# Shaping a minibinder against a DUF1413 protein

The binder covers a surface of helices and loops where leucines, a proline and phenylalanines lie among glutamines and charged side chains. This surface belongs to the target, a DUF1413 domain-containing protein from Pseudomonadota.

Target sequence: AAQMEPCEMAYDIQLTLTGELEAWALSQADPRAAILDVLEAHVTKSATPFERAADILKEKVKALPDGLEFNIQQVIGFETWQALDRETRLGLGRFVRANQDAFGVEFLRKNSSNHAVYQRAVKL

Starting binder, 87 residues: MKYYKSFMVYVKDEKGNLLELKMSWGLIFIEVKIYENGELLDDAYFDYPKGVNLETEEDYKKVAKLIVEILSKKYGNWEFLRMERLN

Modelled complex:
């Protein structure tokens, strides 16, 4: 069996388009870009509030200053937070706590309101 | 958390109740604490608006009105009454 190197940022596949997909692709000025636009739009429409909140958290954490302490709602902001019902908020909290490496965060403690407090994880 | 500027914003809800919004500008976000009769009802957090220079009280008031507009979409129509500097 082939040993796969970890792929950090991308997933590559090869597609052969036939029939109506081929005709559509040939009609495009840039078929690759057009295909990626359609796939991105589909993924965006399919994302649940949980998935959107998790993605926003991952991206915003990358830009946070080292040493800043935060909770999830402070980083993802009002509109993203309001899209989540109570059960989804609790689930997001548990998911981030269980997957700290994937989010680039480090759990520090629970605050007086029982909210998890994080900081950006520093990887050397 | 360190906050650089804080204001109390007074709004009236659709029923005529007075709400007090403590808006605090921190390093990364704007914190809004929503009070009714001294009781904290909720917290909300907002990104800094892009391209806004925050030098005068009028600059802060413009952002505060935008925040009130956004919160009103969730809580019902709120009327901005006034803003009071806290620091």
């Amino acid at each position: 069996a082939a040993q796969m190197e970890p792929c950090e940022m991308a997933y590559d596949i090869q597609l052969t388009l036939t029939g109506e997909l081929e005709a559509w692709a040939l009609s495009q000025a840039d078929p690759r870009a057009a295909i990626l636009d359609v796939l991105e739009a589909h993924v965006t429409k399919s994302a649940t509030p949980f998935e959107r909140a998790a993605d926003i958290l991952k991206e915003k954490v990358k830009a946070l200053p080292d040493g800043l302490e935060f909770n999830i709602q402070q980083v993802i902001g009002f509109e993203t937070w309001q899209a989540l019902d109570r059960e989804t908020r609790l689930g997001l909290g548990r998911f981030v706590r269980a997957n700290q490496d994937a989010f680039g965060v480090e759990f520090l403690r629970k605050n007086s309101s029982n909210h998890a407090v994080y900081q950006r994880a520093v990887k050397l | 958390m360190k906050y650089y500027k804080s204001f109390m914003v007074y709004v009236k809800d659709e029923k005529g109740n007075l709400l007090e919004l403590k808006m605090s500008w921190g390093l990364i976000f704007i914190e809004v604490k929503i009070y009714e009769n001294g009781e904290l009802l909720d917290d909300a957090y907002f990104d800094y608006p892009k391209g806004v220079n925050l030098e005068t009280e009028e600059d802060y008031k413009k952002v505060a009105k935008l925040i009130v507009e956004i919160l009103s979409k969730k809580y019902g129509n709120w009327e901005f009454l006034r803003m009071e500097r806290l620091n």

All structures and outcomes here are computed predictions, not laboratory measurements. Each variant mutates the running best and replaces it only by ranking higher.

## 1. E14Y/M23I

What comes of E14Y/M23I, in a loop and strand 2? The ranking is essentially unchanged. Neither position holds a lasting contact with the target before or after, which probably explains the indifference.

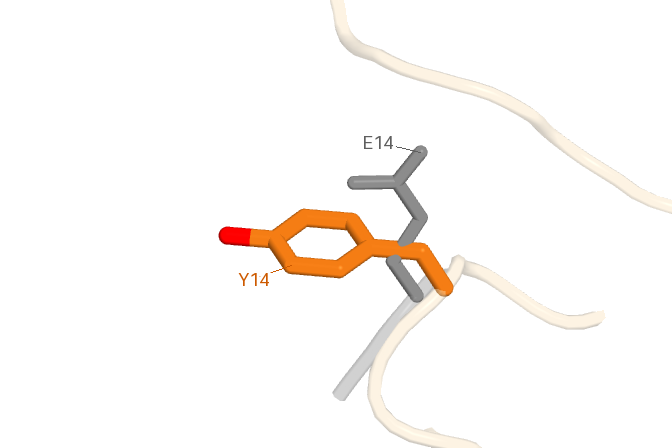
E14Y, with the old side chain gray and the new one orange; target residues, blue in close-ups, are too distant to appear. Throughout, dashed lines are the polar contacts of just the one model drawn; only those that persist from model to model count as bonds in the text.

## 2. D47E

How does D47E, lengthening an acidic loop residue, fare? It ranks lower. Binder Asp47 forms a salt bridge with target Lys60, while the variant cannot be placed reliably. The charge is preserved, so side-chain reach may matter.

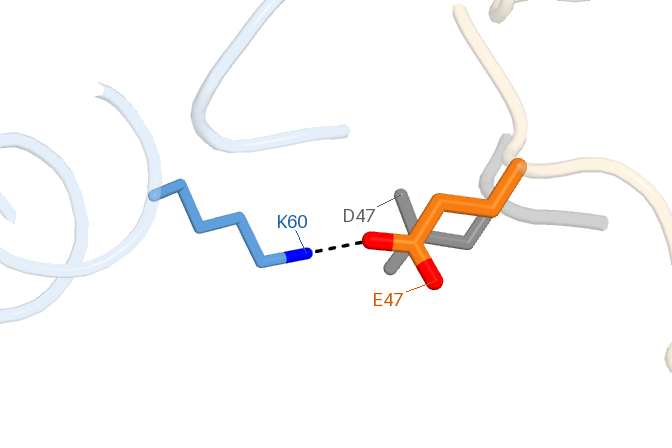
D47E beside target Lys60.

## 3. F29W/D43N/D47I

What about F29W/D43N/D47I? The combination is computed to be strongly unfavorable. Beforehand, binder Phe29 rests against target Gln74, and Asp43 on strand 4 grazes target Gln73. The new arrangement is uncertain. Isoleucine cannot keep the salt bridge to target Lys60, a plausible cost, though no mutation is isolated.

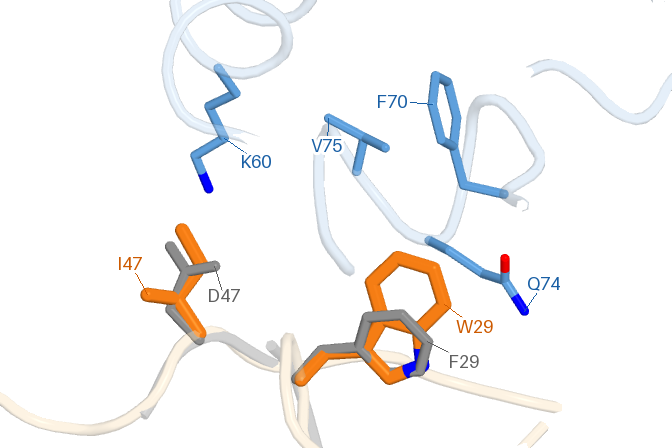
D47I and F29W overlaid on the earlier pose, with target Lys60, Phe70, Gln74 and Val75.

## 4. D47Y/I70A

Where does D47Y/I70A land? It ranks far lower. Binder Ile70, in helix 1, lies against target Phe78 and Glu79. Alanine offers less surface there, and tyrosine removes the charge facing target Lys60. Either could hurt, but the modelled complex is too uncertain to tell.

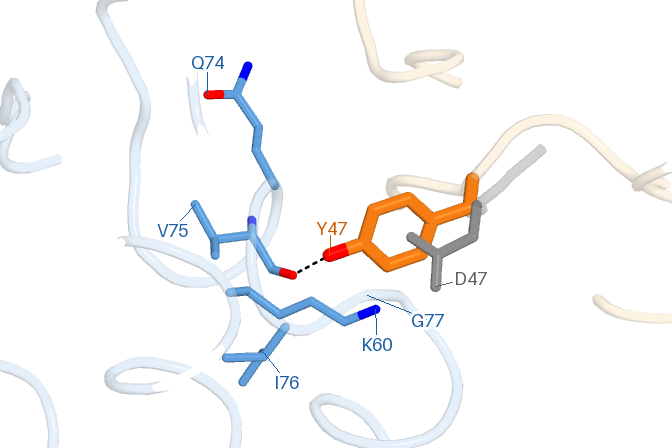
D47Y with target Lys60, Gln74, Val75, Ile76 and Gly77.

## 5. F29I/Y45A/F46I

What happens when F29I/Y45A/F46I exchanges aromatic side chains for aliphatic ones? The variant ranks far lower, with no dependable placement. On the binder's strand 4, Tyr45 ordinarily covers target Gln73 and Gln74, and Phe46 meets target Phe78. Removing these rings along with binder Phe29 probably strips away much of the packing.

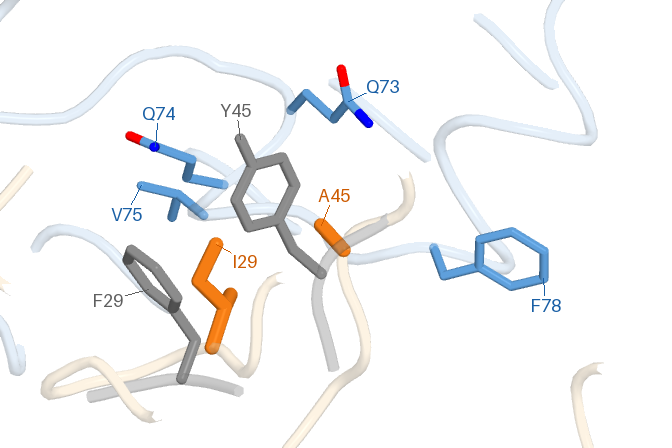
Y45A and F29I with target Gln73, Gln74, Val75 and Phe78.

## 6. F46I/L71P

And F46I/L71P? This pair is computed to be very unfavorable. Both original residues touch target Phe78; their replacements' contacts are unresolved. Proline lacks a backbone NH and may disrupt helix 1, but its effect cannot be separated from the lost ring.

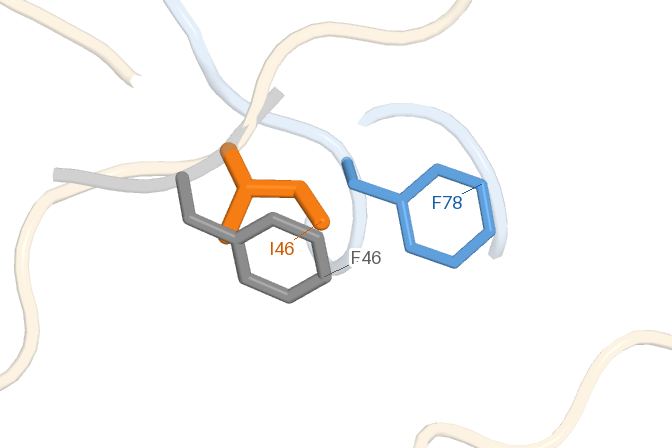
F46I beside target Phe78.

## 7. F29W

What does F29W do alone? It ranks higher and becomes the running best. Where binder Phe29 reaches only target Gln74, tryptophan also reaches target Leu68 and Phe70. Its larger ring plausibly buries more of that nonpolar loop. Variant 3's trouble therefore probably involves its other mutations.

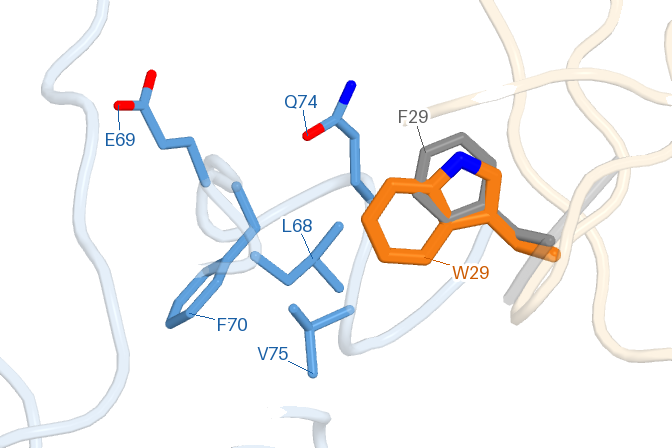
F29W with target Leu68, Glu69, Phe70, Gln74 and Val75.

## 8. Y45F/I70L

With Trp29 carried forward, how does Y45F/I70L compare? It ranks about level and is set aside. Binder Phe45 keeps the contacts with target Gln73 and Gln74 and the backbone hydrogen bond to target Phe78, so the hydroxyl seems dispensable. Binder Leu70 loses target Phe78 but retains Glu79.

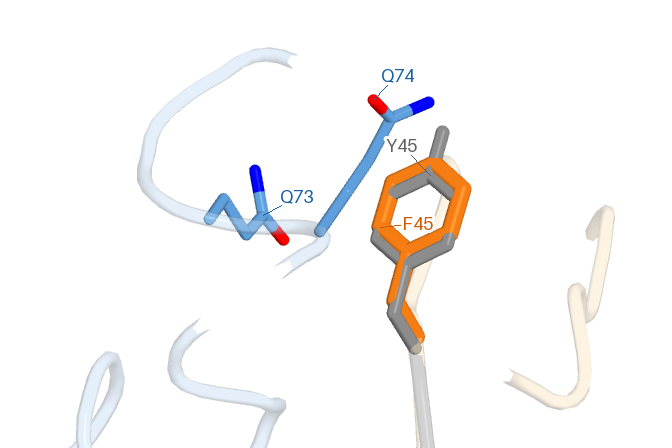
Y45F with target Gln73 and Gln74.

## 9. Y45M

What follows from Y45M at the same strand position? It ranks far lower, and its placement is unreliable. Since phenylalanine is tolerated, a flat ring probably covers target Gln73 and Gln74 in a way flexible methionine cannot.

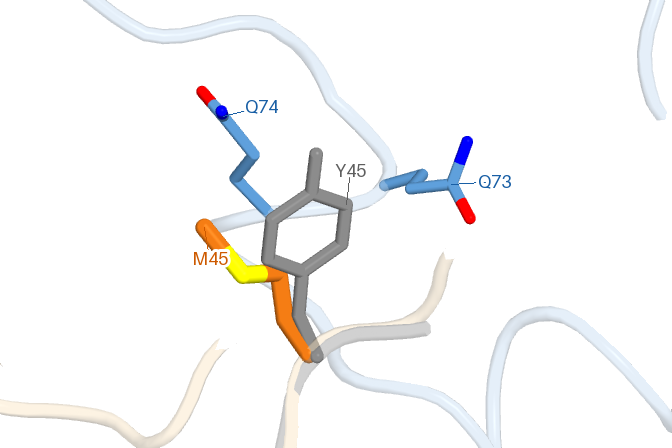
Y45M overlaid on the earlier pose, with target Gln73 and Gln74.

## 10. I28V/L71M

How do the nonpolar swaps I28V/L71M fare? They are computed to be strongly favorable, and both join the running best. In the binder's loop, Ile28 touches only target Pro65 at this stage, whereas Val28 also meets target Leu68. Binder Met71, like leucine before it, touches target Phe78. A closer fit is plausible, but neither mutation earns the credit alone.

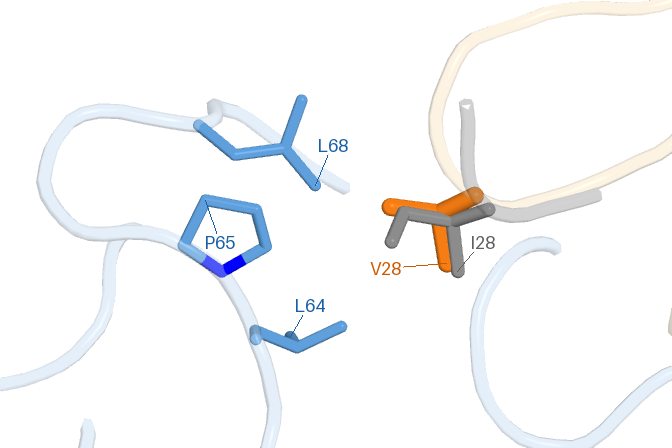
I28V with target Leu64, Pro65 and Leu68.

## 11. V28E/D47H

What if V28E/D47H moves an acid from one loop to another? The variant ranks far lower, with no trustworthy pose. Glutamate would bring charge to the target's nonpolar Pro65 and Leu68, while histidine would give up the salt bridge to target Lys60. Both may contribute.

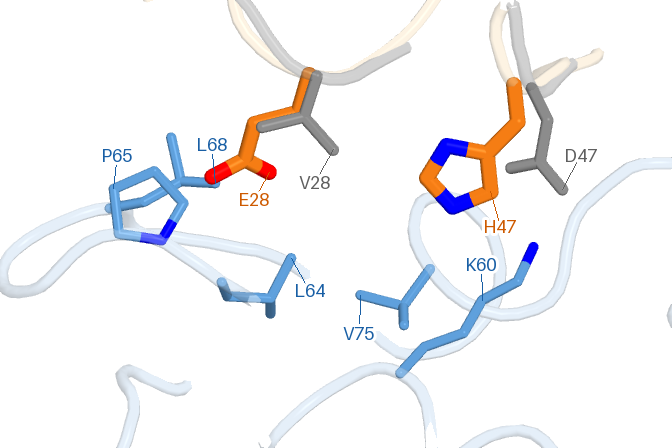
V28E and D47H overlaid on the earlier pose, with target Lys60, Leu64, Pro65, Leu68 and Val75.

## 12. V28R

How about a positive charge, with V28R? It is computed to be strongly unfavorable. Arginine keeps target Leu68 but loses Pro65. Binder Trp29 gains contact with target Val75 and a hydrogen bond to the backbone of target Gln74, evidently without compensating. Position 28 seems to prefer something compact and nonpolar.

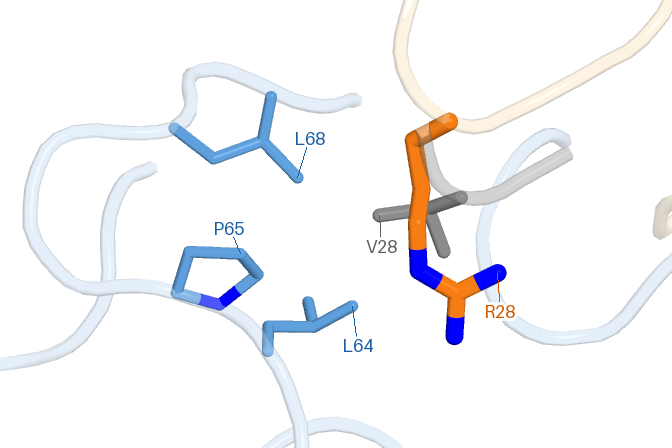
V28R with target Leu64, Pro65 and Leu68.

## 13. F46G

What is the effect of F46G? The design ranks far lower. Binder Phe46 presses against target Phe78, whereas glycine makes no lasting contact. Lost aromatic packing is the likely cause, and glycine may also loosen strand 4.

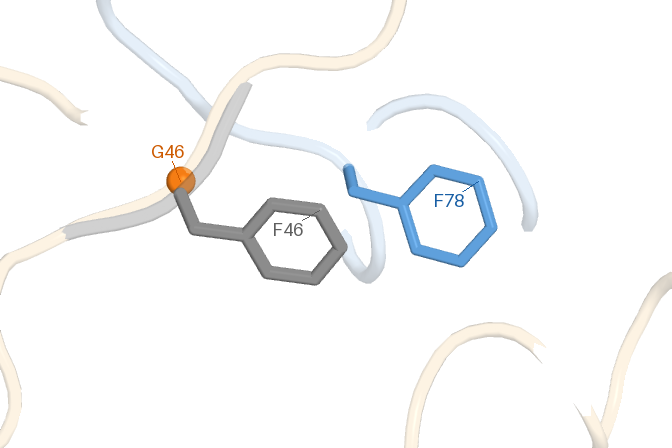
F46G beside target Phe78.

## 14. K74V/R85N

Where does K74V/R85N, removing two positive charges, stand? It ranks about the same and is not kept. In helix 1, valine touches target Phe78 and Gln82 as lysine does, suggesting that charge is unnecessary there. Binder position 85, on strand 5, stays out of regular contact.

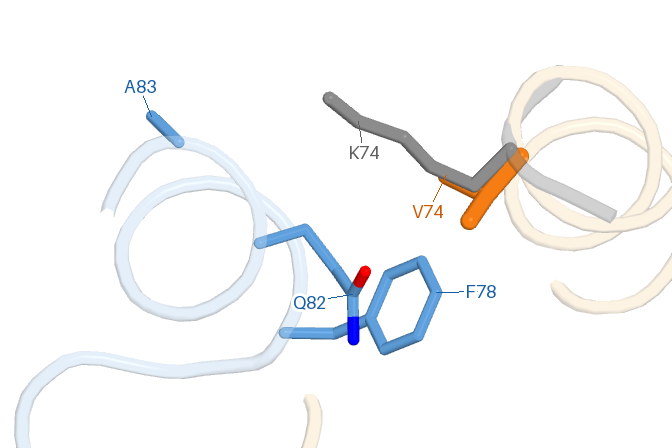
K74V with target Phe78, Gln82 and Ala83.

## 15. D43L/I70L

What do the leucines of D43L/I70L bring? The variant ranks lower. Binder Leu43 gains a backbone hydrogen bond to target Gln73, but Leu70 only brushes target Phe78 and Glu79. Looser packing may contribute, although I70L is tolerated in variant 8, so the cause remains open.

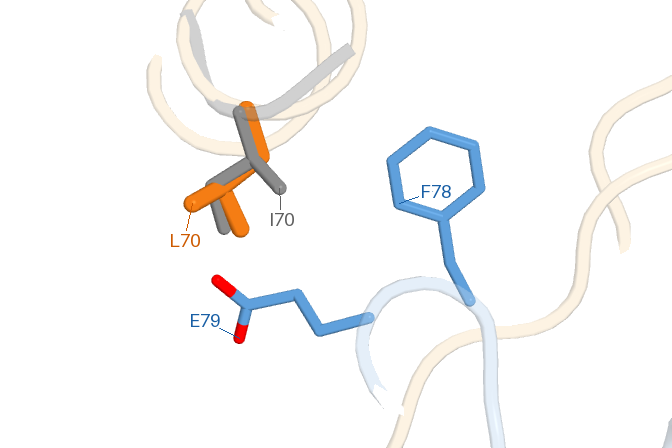
I70L with target Phe78 and Glu79.

## 16. V28I/A44I

How does added bulk from V28I/A44I play out? It is computed to be very unfavorable, leaving the pose uncertain. Binder Ala44, on strand 4, sits against target Phe78, where isoleucine may crowd. V28I also undoes part of variant 10 beside target Pro65 and Leu68, so either could be responsible.

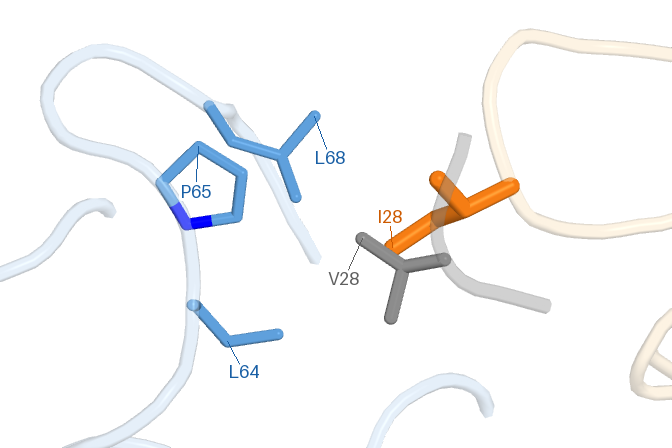
V28I with target Leu64, Pro65 and Leu68.

## 17. W29L/M71L

What about W29L/M71L? It ranks far lower and cannot be positioned with confidence. Leucine probably cannot span target Leu68, Phe70 and Gln74 as binder Trp29 does. Reverting binder Met71, next to target Phe78, may add to the cost.

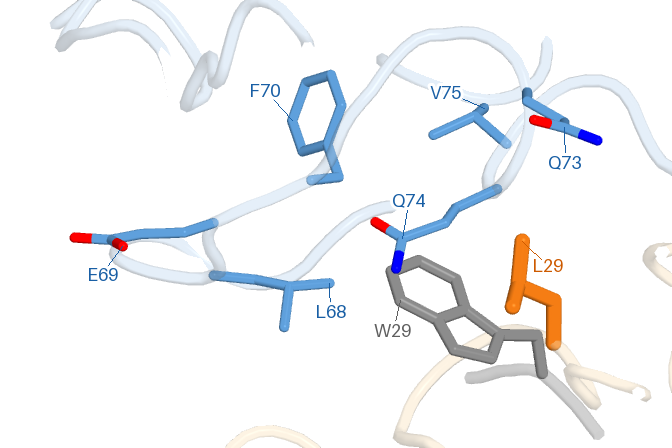
W29L with target Leu68, Glu69, Phe70, Gln73, Gln74 and Val75.

## 18. F46Y/Y75H

What happens when F46Y/Y75H trades rings for other rings? The exchange is computed to be strongly unfavorable. Binder Phe46 and Tyr75, the latter in helix 1, both flank target Phe78. More polar rings may suit that hydrophobic neighbor poorly, though no reliable structure shows this.

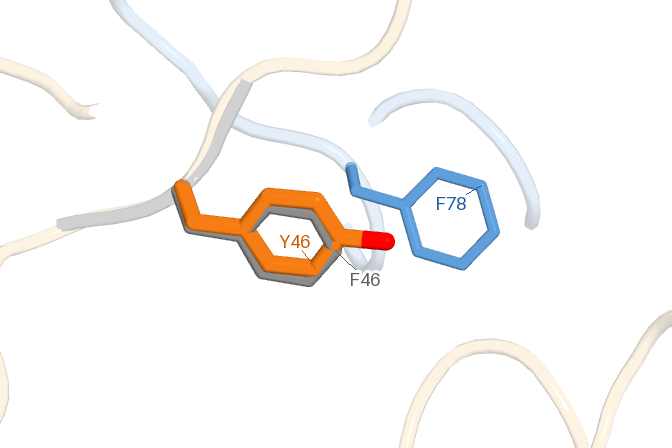
F46Y beside target Phe78.

## 19. L66M/I70R/K74V

How does L66M/I70R/K74V, all in helix 1, compare? It ranks higher and becomes the running best. Binder Arg70 trades isoleucine's packing against target Phe78 and Glu79 for a salt bridge to that glutamate. Binder Val74 keeps target Phe78 and Gln82, and position 66 still makes no lasting contact.

Elsewhere, binder Trp29 gains target Val75 and a hydrogen bond to the backbone of target Gln74, while binder Asp43 adds a backbone hydrogen bond to target Gln73. The salt bridge is an attractive explanation, but no variant isolates it.

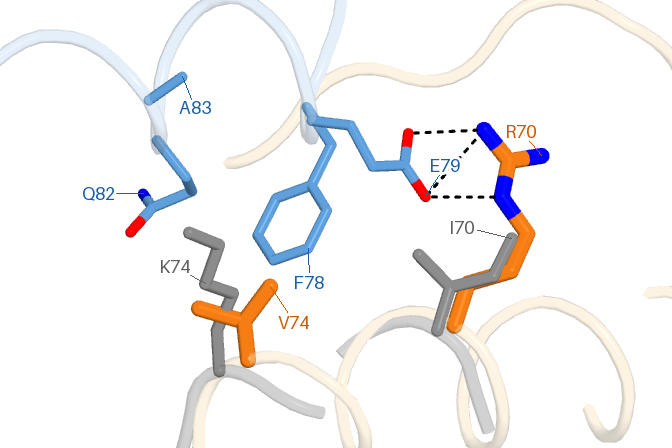
K74V and I70R with target Phe78, Glu79, Gln82 and Ala83.

## What does this target want?

Variant 19 is the overall best. Carrying I28V/F29W/L66M/I70R/L71M/K74V, it ranks far higher than the start, and its interface is confidently predicted.

Final sequence: MKYYKSFMVYVKDEKGNLLELKMSWGLVWIEVKIYENGELLDDAYFDYPKGVNLETEEDYKKVAKMIVERMSKVYGNWEFLRMERLN

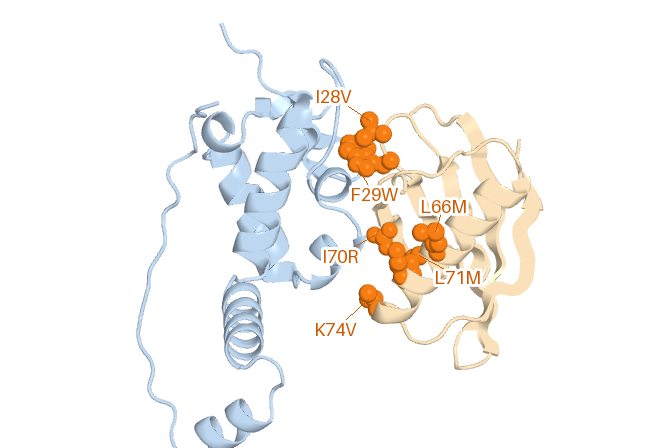
The final complex, with the target pale blue, the binder pale orange and side chains that differ from the start as orange spheres.

The predictions favor surrounding target Phe78 with binder Ala44, Phe46, Met71, Val74 and Tyr75, although lysine also serves at position 74. Against the target's nonpolar loop, they favor compact Val28 and broad Trp29. Over target Gln73 and Gln74, they favor tyrosine or phenylalanine at binder position 45. Salt bridges complete the modelled interface: binder Asp47 with target Lys60 and, with less certain benefit, binder Arg70 with target Glu79.

Single mutations argue against arginine at binder position 28, methionine at 45, glycine at 46 and even glutamate at 47. More tentatively, combined mutations suggest avoiding an acid at 28, a smaller side chain at 29, bulk at 44, loss of the charge at 47, proline at 71 and more polar rings around target Phe78.